Client: What is the target, and which part of it does the binder cover?

Consultant: The target is protein ninG. The site combines exposed hydrophobic side chains on a loop and neighbouring strands with charged residues around them.

Client: The target sequence is: MSERSKAKKACDKAFSRFVRLSCADEFGMINCFTCDKRKMWNEVDCGHFQTRAKHSVRWLYEPENGLINASAQCKQCNMSNGGHSYQFGKKMDEVYGPNKADTVVQMSNVIHKYTIQEIRDLTSSFEARAKSMLEKY

The starting design, a helical minibinder of 81 residues, is: MSRENMTPEETVREFRRLVDAATALLYLEGDEESAGLARRIRAVQREYLANYRRTGDVDEIRSFMKYLRSLVRRLRRRRAR

A model of the two together, with the target as the first chain:
């Protein structure tokens, strides 16, 4: 596996922890983004709206701006969500306001290539933020 | 037995026990932050037990018990100092 590919996988792992913890309440509980089932943050997946192949949004999680490409999602919804982008996108607009899903789709169509160092910097940032959140449990 | 093998009724009994232990330890801390947390834990308990009575489902209770076990362990370590 290439150095670049290893860096992307490390960033995906750190991003997943960061997103799931960001969705968790003071008890570590999340609501599955697409079915609302309540689970512990570490019992669920980091589900994606646009696929990880869309690098411009691969690590996009800015809920303060209503721009997310990922959220906490139970394993059943993540694997058997039969139009996984459709129900996810509808929930994004419900939670964050109109046209947010369409905006993320538009962002996903922009070609973006991170340098290996940029990916490593993102990884470190997600790891530090996740660690800070974990300290409250 | 392991937590995975508990019946729903056994799970609810253990849940009540864990909430009682956690809230008792929180009240012993003596500060308002701990007392507030204890009240919020009791509110979650009431909600989850109502859901269990309606559906028979204990999945959210099992998940929340993980938090409670961690909290009880932390509070007991603090007091053992």
């Amino acid at each position: 596996m290439s150095e670049r590919s290893k860096a992307k996988k490390a960033c995906d792992k750190a991003f997943s922890r960061f997103v799931r913890l960001s969705c968790a309440d003071e008890f570590g509980m999340i609501n599955c983004f697409t079915c609302d089932k309540r689970k512990m943050w570490n019992e669920v997946d980091c589900g994606h709206f646009q696929t990880r192949a869309k690098h411009s949004v691969r690590w996009l999680y800015e809920p303060e701006n209503g721009l997310i490409n990922a959220s906490a999602q139970c394993k059943q919804c993540n694997m058997s969500n039969g139009g996984h982008s459709y129900q996810f996108g509808k929930k994004m607009d419900e939670v964050y306001g109109p046209n947010k899903a369409d905006t993320v789709v538009q962002m996903s169509n922009v070609i973006h290539k991170y340098t290996i160092q940029e990916i490593r910097d993102l990884t470190s940032s997600f790891e530090a933020r996740a660690k800070s959140m974990l300290e409250k449990y | 037995m392991s937590r995975e093998n508990m019946t729903p009724e056994e799970t609810v009994r253990e849940f009540r026990r864990l909430v009682d232990a956690a809230t008792a330890l929180l009240y012993l801390e003596g500060d308002e932050e701990s007392a507030g947390l204890a009240r919020r834990i009791r509110a979650v308990q009431r909600e989850y037990l109502a859901n269990y009575r309606r559906t028979g489902d204990v999945d959210e209770i099992r998940s929340f018990m993980k938090y409670l076990r961690s909290l009880v362990r932390r509070l007991r370590r603090r007091r053992a100092r």

How do they meet?

Consultant: All structures and binding effects here are computed predictions, with no experimental measurements behind them. The binder uses helices 2 and 3. Its I41, V44, F64 and Y67 gather around the target's loop residue F27, while its Y48, S63 and F64 lie against the target's strand residue M29. Binder R40 and K66 form salt bridges with target E26 and E43, respectively.

Client: What does E60S/F64Y/S70N do?

Consultant: Predicted affinity falls sharply. All three changes are in helix 3, where E60 rests against target R38, F64 spans target F27 and M29, and S70 has no lasting contact. A new hydroxyl at 64 may suit that hydrophobic spot poorly, but the candidate cannot be placed reliably, so the cause stays open.

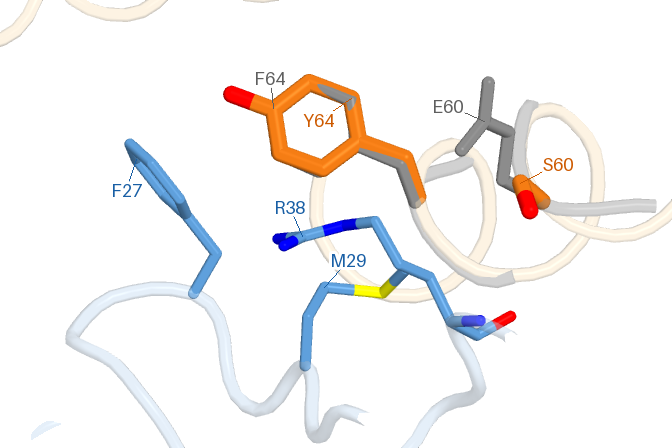
F64Y and E60S overlaid on the starting pose, with old side chains gray, new ones orange, and target F27, M29 and R38 blue. The close-ups each come from a single predicted structure, whose polar contacts are dashed; only those that persist from model to model count as bonds in the text.

Client: And Y48L/Y67S/R74A?

Consultant: That is expected to reduce affinity greatly. Y48, in helix 2, covers target M29 and hydrogen-bonds to target R38. In helix 3, Y67 leans on target F27 and R74 grazes target Y137. No dependable binding arrangement emerges, plausibly because two aromatic rings give way to smaller side chains.

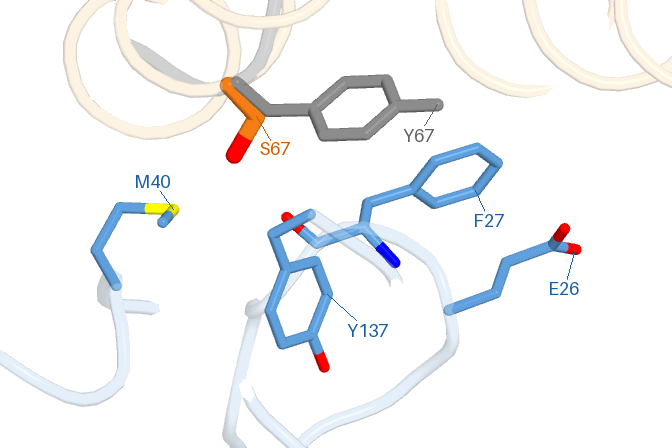
Y67S overlaid on the starting pose, with target E26, F27, M40 and Y137.

Client: How does Y48W/F64S/R74Q compare?

Consultant: Predicted affinity drops far below the starting design's, and the model finds no convincing fit. Serine would leave a gap where F64 meets target F27 and M29, tryptophan may crowd position 48, and glutamine removes a charge near target Y137. Their effects cannot be separated.

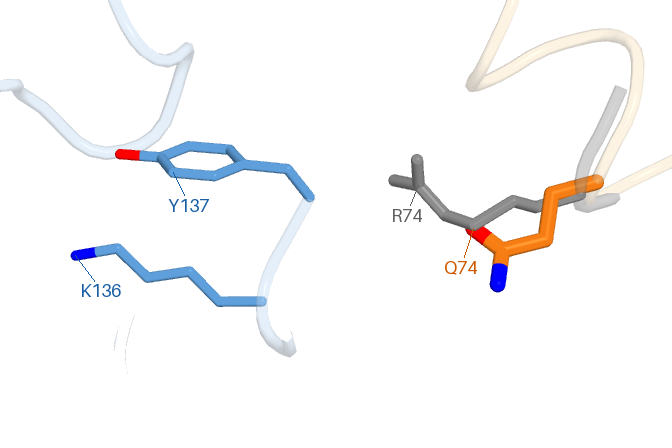
R74Q overlaid on the starting pose, with target K136 and Y137.

Client: What about N5R/V12I?

Consultant: Predicted affinity is essentially unchanged. Position 5 is in the binder's opening loop and 12 is in helix 1, and neither engages the target before or after. The starting sequence remains the working design.

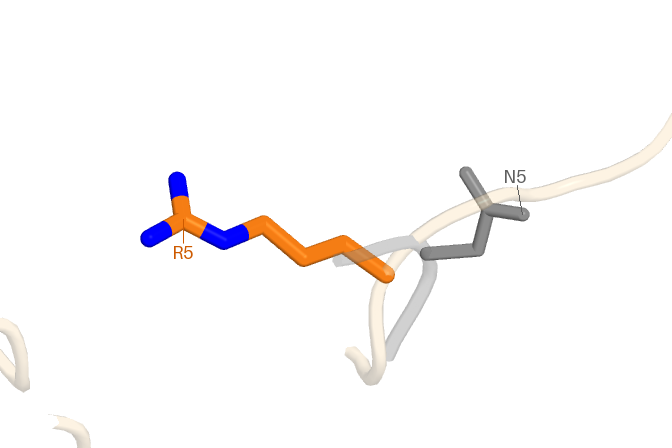
N5R, with no target residue near enough to be drawn.

Client: What happens with E32D/L37A/Y67F?

Consultant: A large fall in affinity is predicted. In helix 2, position 32 stays off the interface, and alanine at 37 loses leucine's faint touch on target E26. F67 keeps target F27 and adds target M40, while binder R40 also reaches F27. These contacts do not explain the loss.

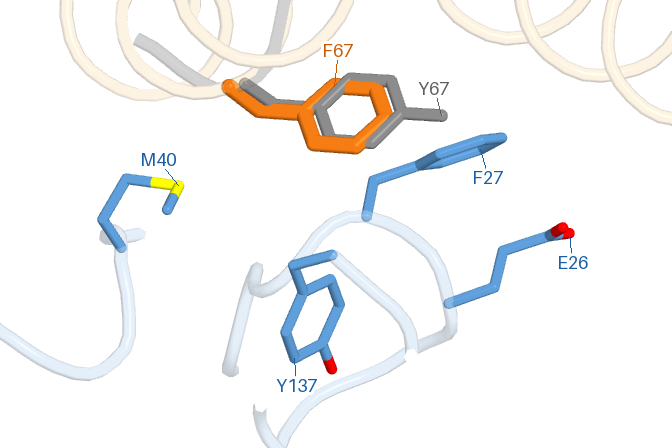
Y67F with target E26, F27, M40 and Y137.

Client: And L37V alone?

Consultant: It is expected to leave affinity about the same. Valine, like leucine, only brushes target E26 and F27, so little seems to depend on which of them occupies this edge position. It is not kept.

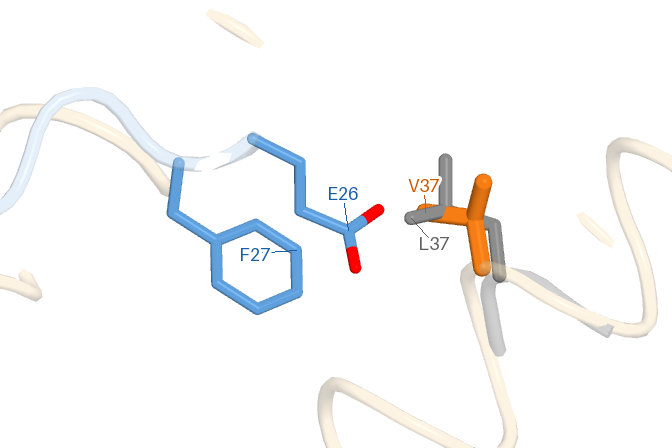
L37V with target E26 and F27.

Client: What about L37R?

Consultant: Predicted affinity rises. Where leucine merely skims the target's loop, arginine forms a salt bridge with target E26. A long, positively charged side chain probably serves this acidic edge better than a hydrophobic one. L37R enters the working design.

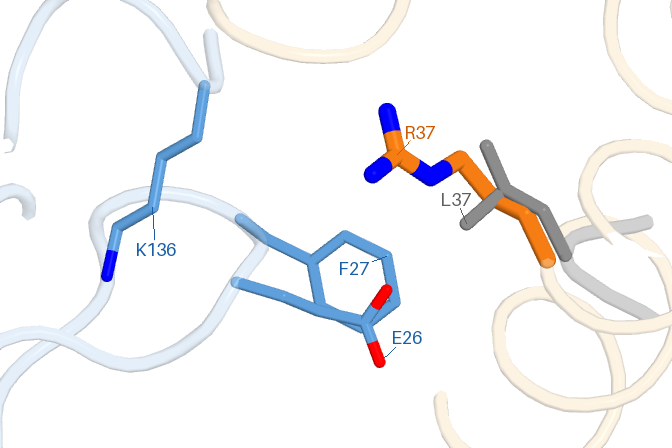
L37R with target E26, F27 and K136.

Client: What does A24E/V44T do on that background?

Consultant: The pair is expected to enhance affinity. Position 24, in helix 1, is away from the target either way. In helix 2, threonine has a shape much like valine's but is more polar, and it touches target F27 more lightly. Binder E60 sits more firmly against target R38. These shifts give no clear explanation, and neither change can take the credit alone. Both are carried forward.

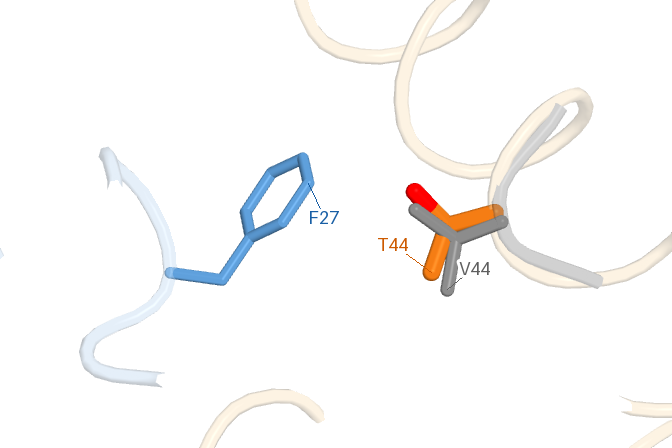
V44T with target F27.

Client: How does I41Y/Y67F fare?

Consultant: Predicted affinity falls steeply, and the binder's placement becomes uncertain. In the working design, I41 in helix 2 presses against target F27, and Y67 now covers both F27 and target M40. Tyrosine may be too bulky at 41, though the loss of the hydroxyl at 67 could also matter.

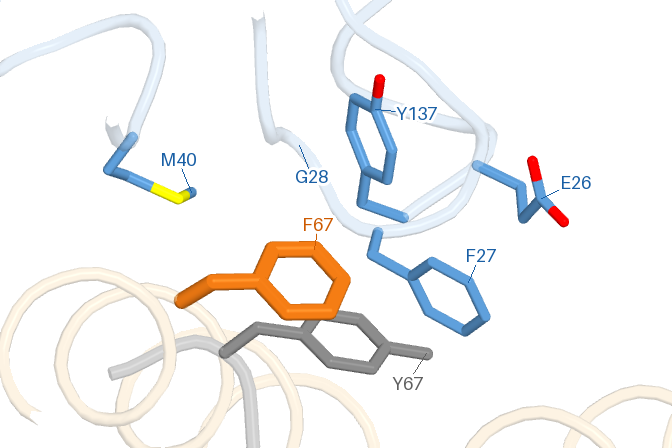
Y67F with target E26, F27, G28, M40 and Y137.

Client: And R37L/S63N?

Consultant: Expect it to reduce affinity substantially. R37 makes only glancing contact with target E26, F27 and K136 in the current model, but restoring leucine undoes an earlier gain. S63, in helix 3, nestles against target M29 and K39 and hydrogen-bonds to target E43. Asparagine may be too large there, although no trustworthy complex is available to show it.

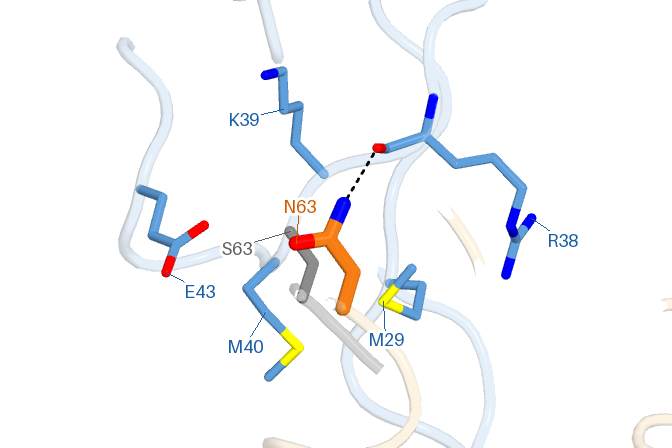
S63N overlaid on the working design's pose, with target M29, R38, K39, M40 and E43.

Client: What about R37K/E60D?

Consultant: Predicted affinity falls, although both charges are preserved. K37 still grazes target E26 and F27, and D60 keeps the salt bridge that E60 now makes with target R38. Elsewhere, binder K66 loses contact with target M40, and binder R74 loses a hydrogen bond to the backbone of target Y137. The shorter side chains may shift how helix 3 sits.

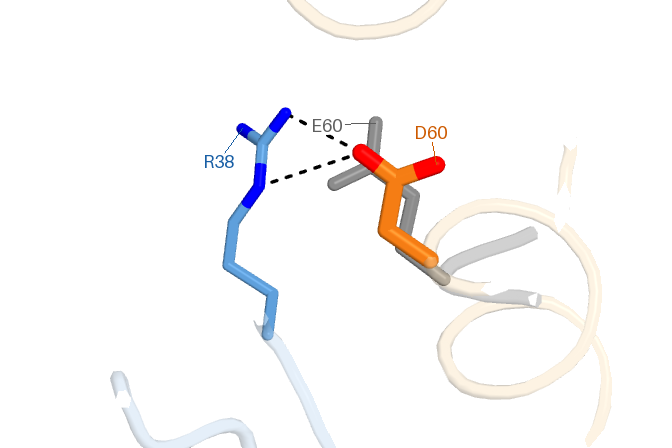
E60D with target R38.

Client: What is the effect of N51D?

Consultant: It is expected to reduce affinity considerably. N51, in helix 2, hardly reaches target R38, whereas aspartate forms a salt bridge with it. Binder E60 gains a hydrogen bond to that arginine's backbone, and binder T44 settles onto target F27, but binder Y48 comes away from target M29. One reading is that the new charge pair draws the binder into a position with poorer hydrophobic coverage of M29. An added salt bridge does not guarantee a gain.

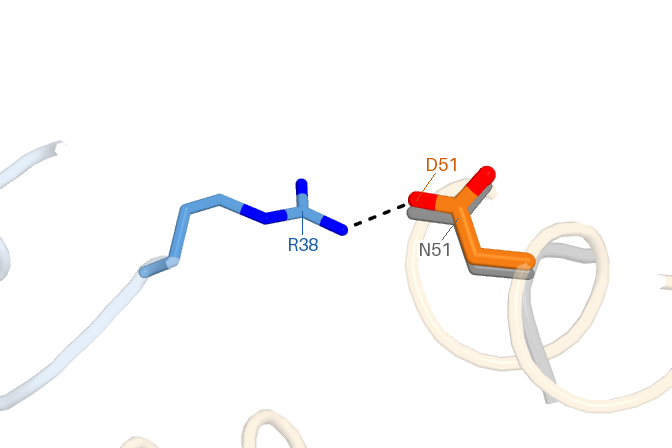
N51D with target R38.

Client: And Y48D/F64V/Y67F?

Consultant: Predicted affinity falls a long way, with no reliable docking. Y48 lies against target M29 and R38, F64 against target F27 and M29, and Y67 against target F27 and M40. A charge at 48 and a smaller side chain at 64 would plausibly strip much of the cover from M29, but no single change is isolated.

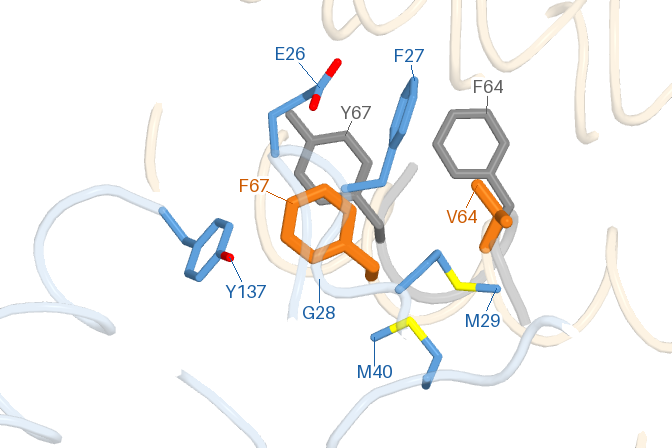
Y67F and F64V with target E26, F27, G28, M29, M40 and Y137.

Client: What does M1V/Y48F/L71A give?

Consultant: A rise in predicted affinity. Position 1, at the binder's tip, and 71, in helix 3, stay clear of the target. F48 keeps the ring against target M29 but lets go of target R38, and binder E47 and E60 lose their salt bridges to that arginine. This suggests that covering M29 matters more than holding R38, although the two other changes may contribute. All three join the working design.

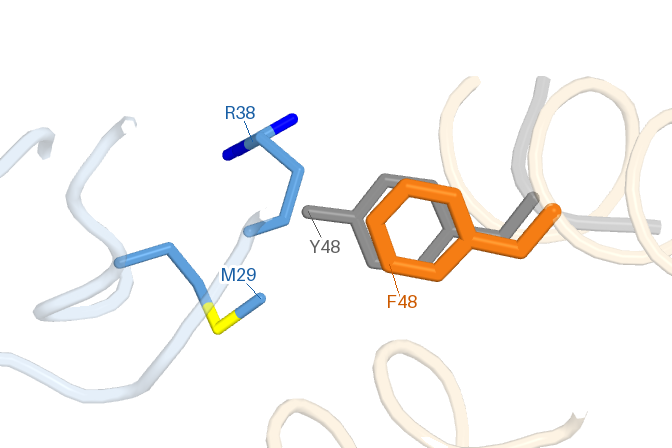
Y48F with target M29 and R38.

Client: How about S63N/Y67H?

Consultant: That is expected to reduce affinity sharply, and the model settles on no clear arrangement. Asparagine may disturb the snug fit of S63 by target M29, K39 and E43. Histidine offers a smaller, more polar ring than Y67 to target F27 and M40. Either could be responsible.

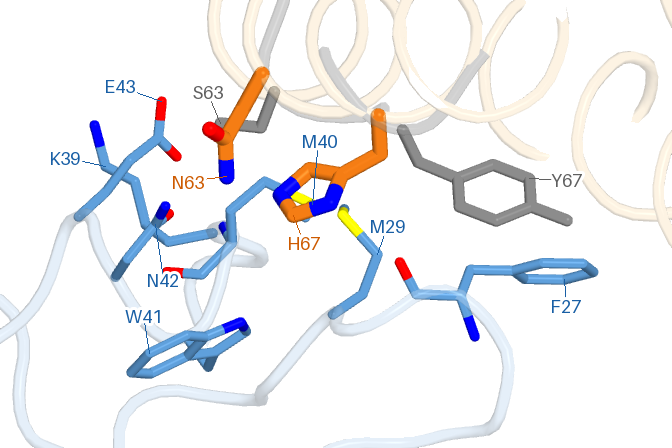
S63N and Y67H overlaid on the working design's pose, with target F27, M29, K39, M40, W41, N42 and E43.

Client: And I41L/E60G?

Consultant: Predicted affinity falls heavily. I41 sits against target F27, while E60 now only skims target M29 and R38. Leucine's different branching may fit F27 less well, and glycine may destabilize helix 3. Without a credible complex, both remain conjecture.

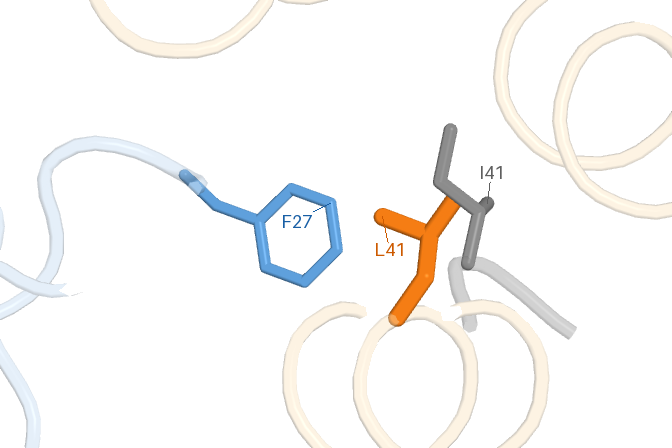
I41L with target F27.

Client: What about F48E/Y67R?

Consultant: Here predicted affinity falls greatly, and the binder finds no well-defined position. The rings covering target M29, F27 and M40 are replaced with charged side chains, which are probably costly to bury against that hydrophobic surface.

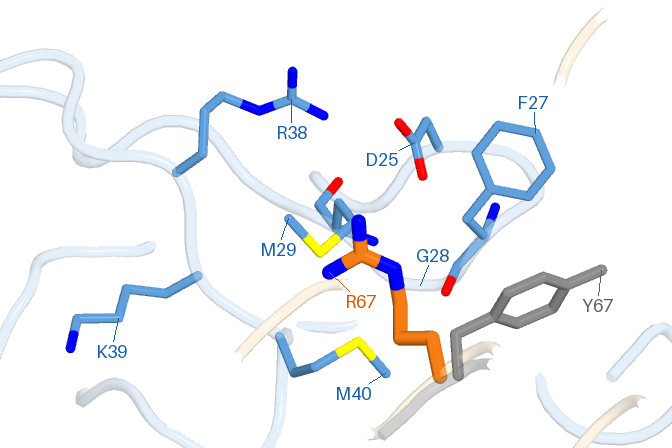
Y67R overlaid on the working design's pose, with target D25, F27, G28, M29, R38, K39 and M40.

Client: Which design comes out best overall?

Consultant: The working design carrying M1V/A24E/L37R/V44T/Y48F/L71A. Its predicted affinity is far above the starting design's, and its interface is modelled with confidence.

Its sequence is: VSRENMTPEETVREFRRLVDAATELLYLEGDEESAGRARRIRATQREFLANYRRTGDVDEIRSFMKYLRSAVRRLRRRRAR

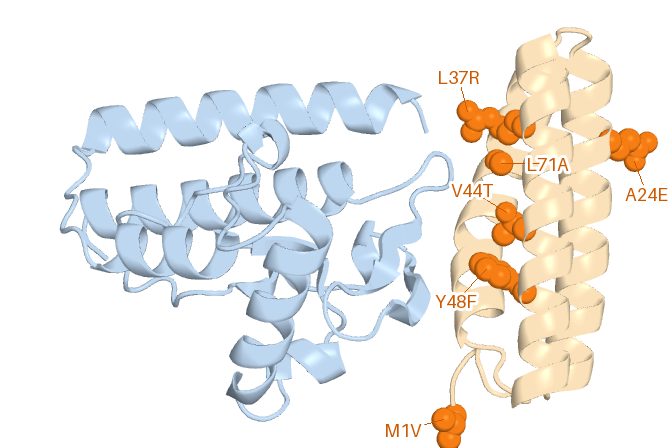
The whole final complex, with the target pale blue, the binder pale orange, and side chains that differ from the start as orange spheres.

Client: So what does this target want from a binder?

Consultant: The predictions favor hydrophobic cover for target F27, M29 and M40, supplied by isoleucine at binder position 41 and aromatic rings at 48, 64 and 67. Phenylalanine serves at 48 and 64, and tyrosine at 67. Every candidate replacing Y67 loses predicted affinity, though always alongside other changes. The small S63 fits against the target's strands while hydrogen-bonding to target E43.

Around that centre, they favor long, positive side chains: binder R37 and R40 pair with target E26, K66 pairs with target E43, and R74 rests against target Y137. Arginine at 37 is the one gain traced to a single change.

They disfavor aspartate at 51 and combinations that put small or charged side chains in place of the central rings, replace I41, or enlarge S63. Salt bridges to target R38 appear dispensable, and not worth having at the cost of covering M29.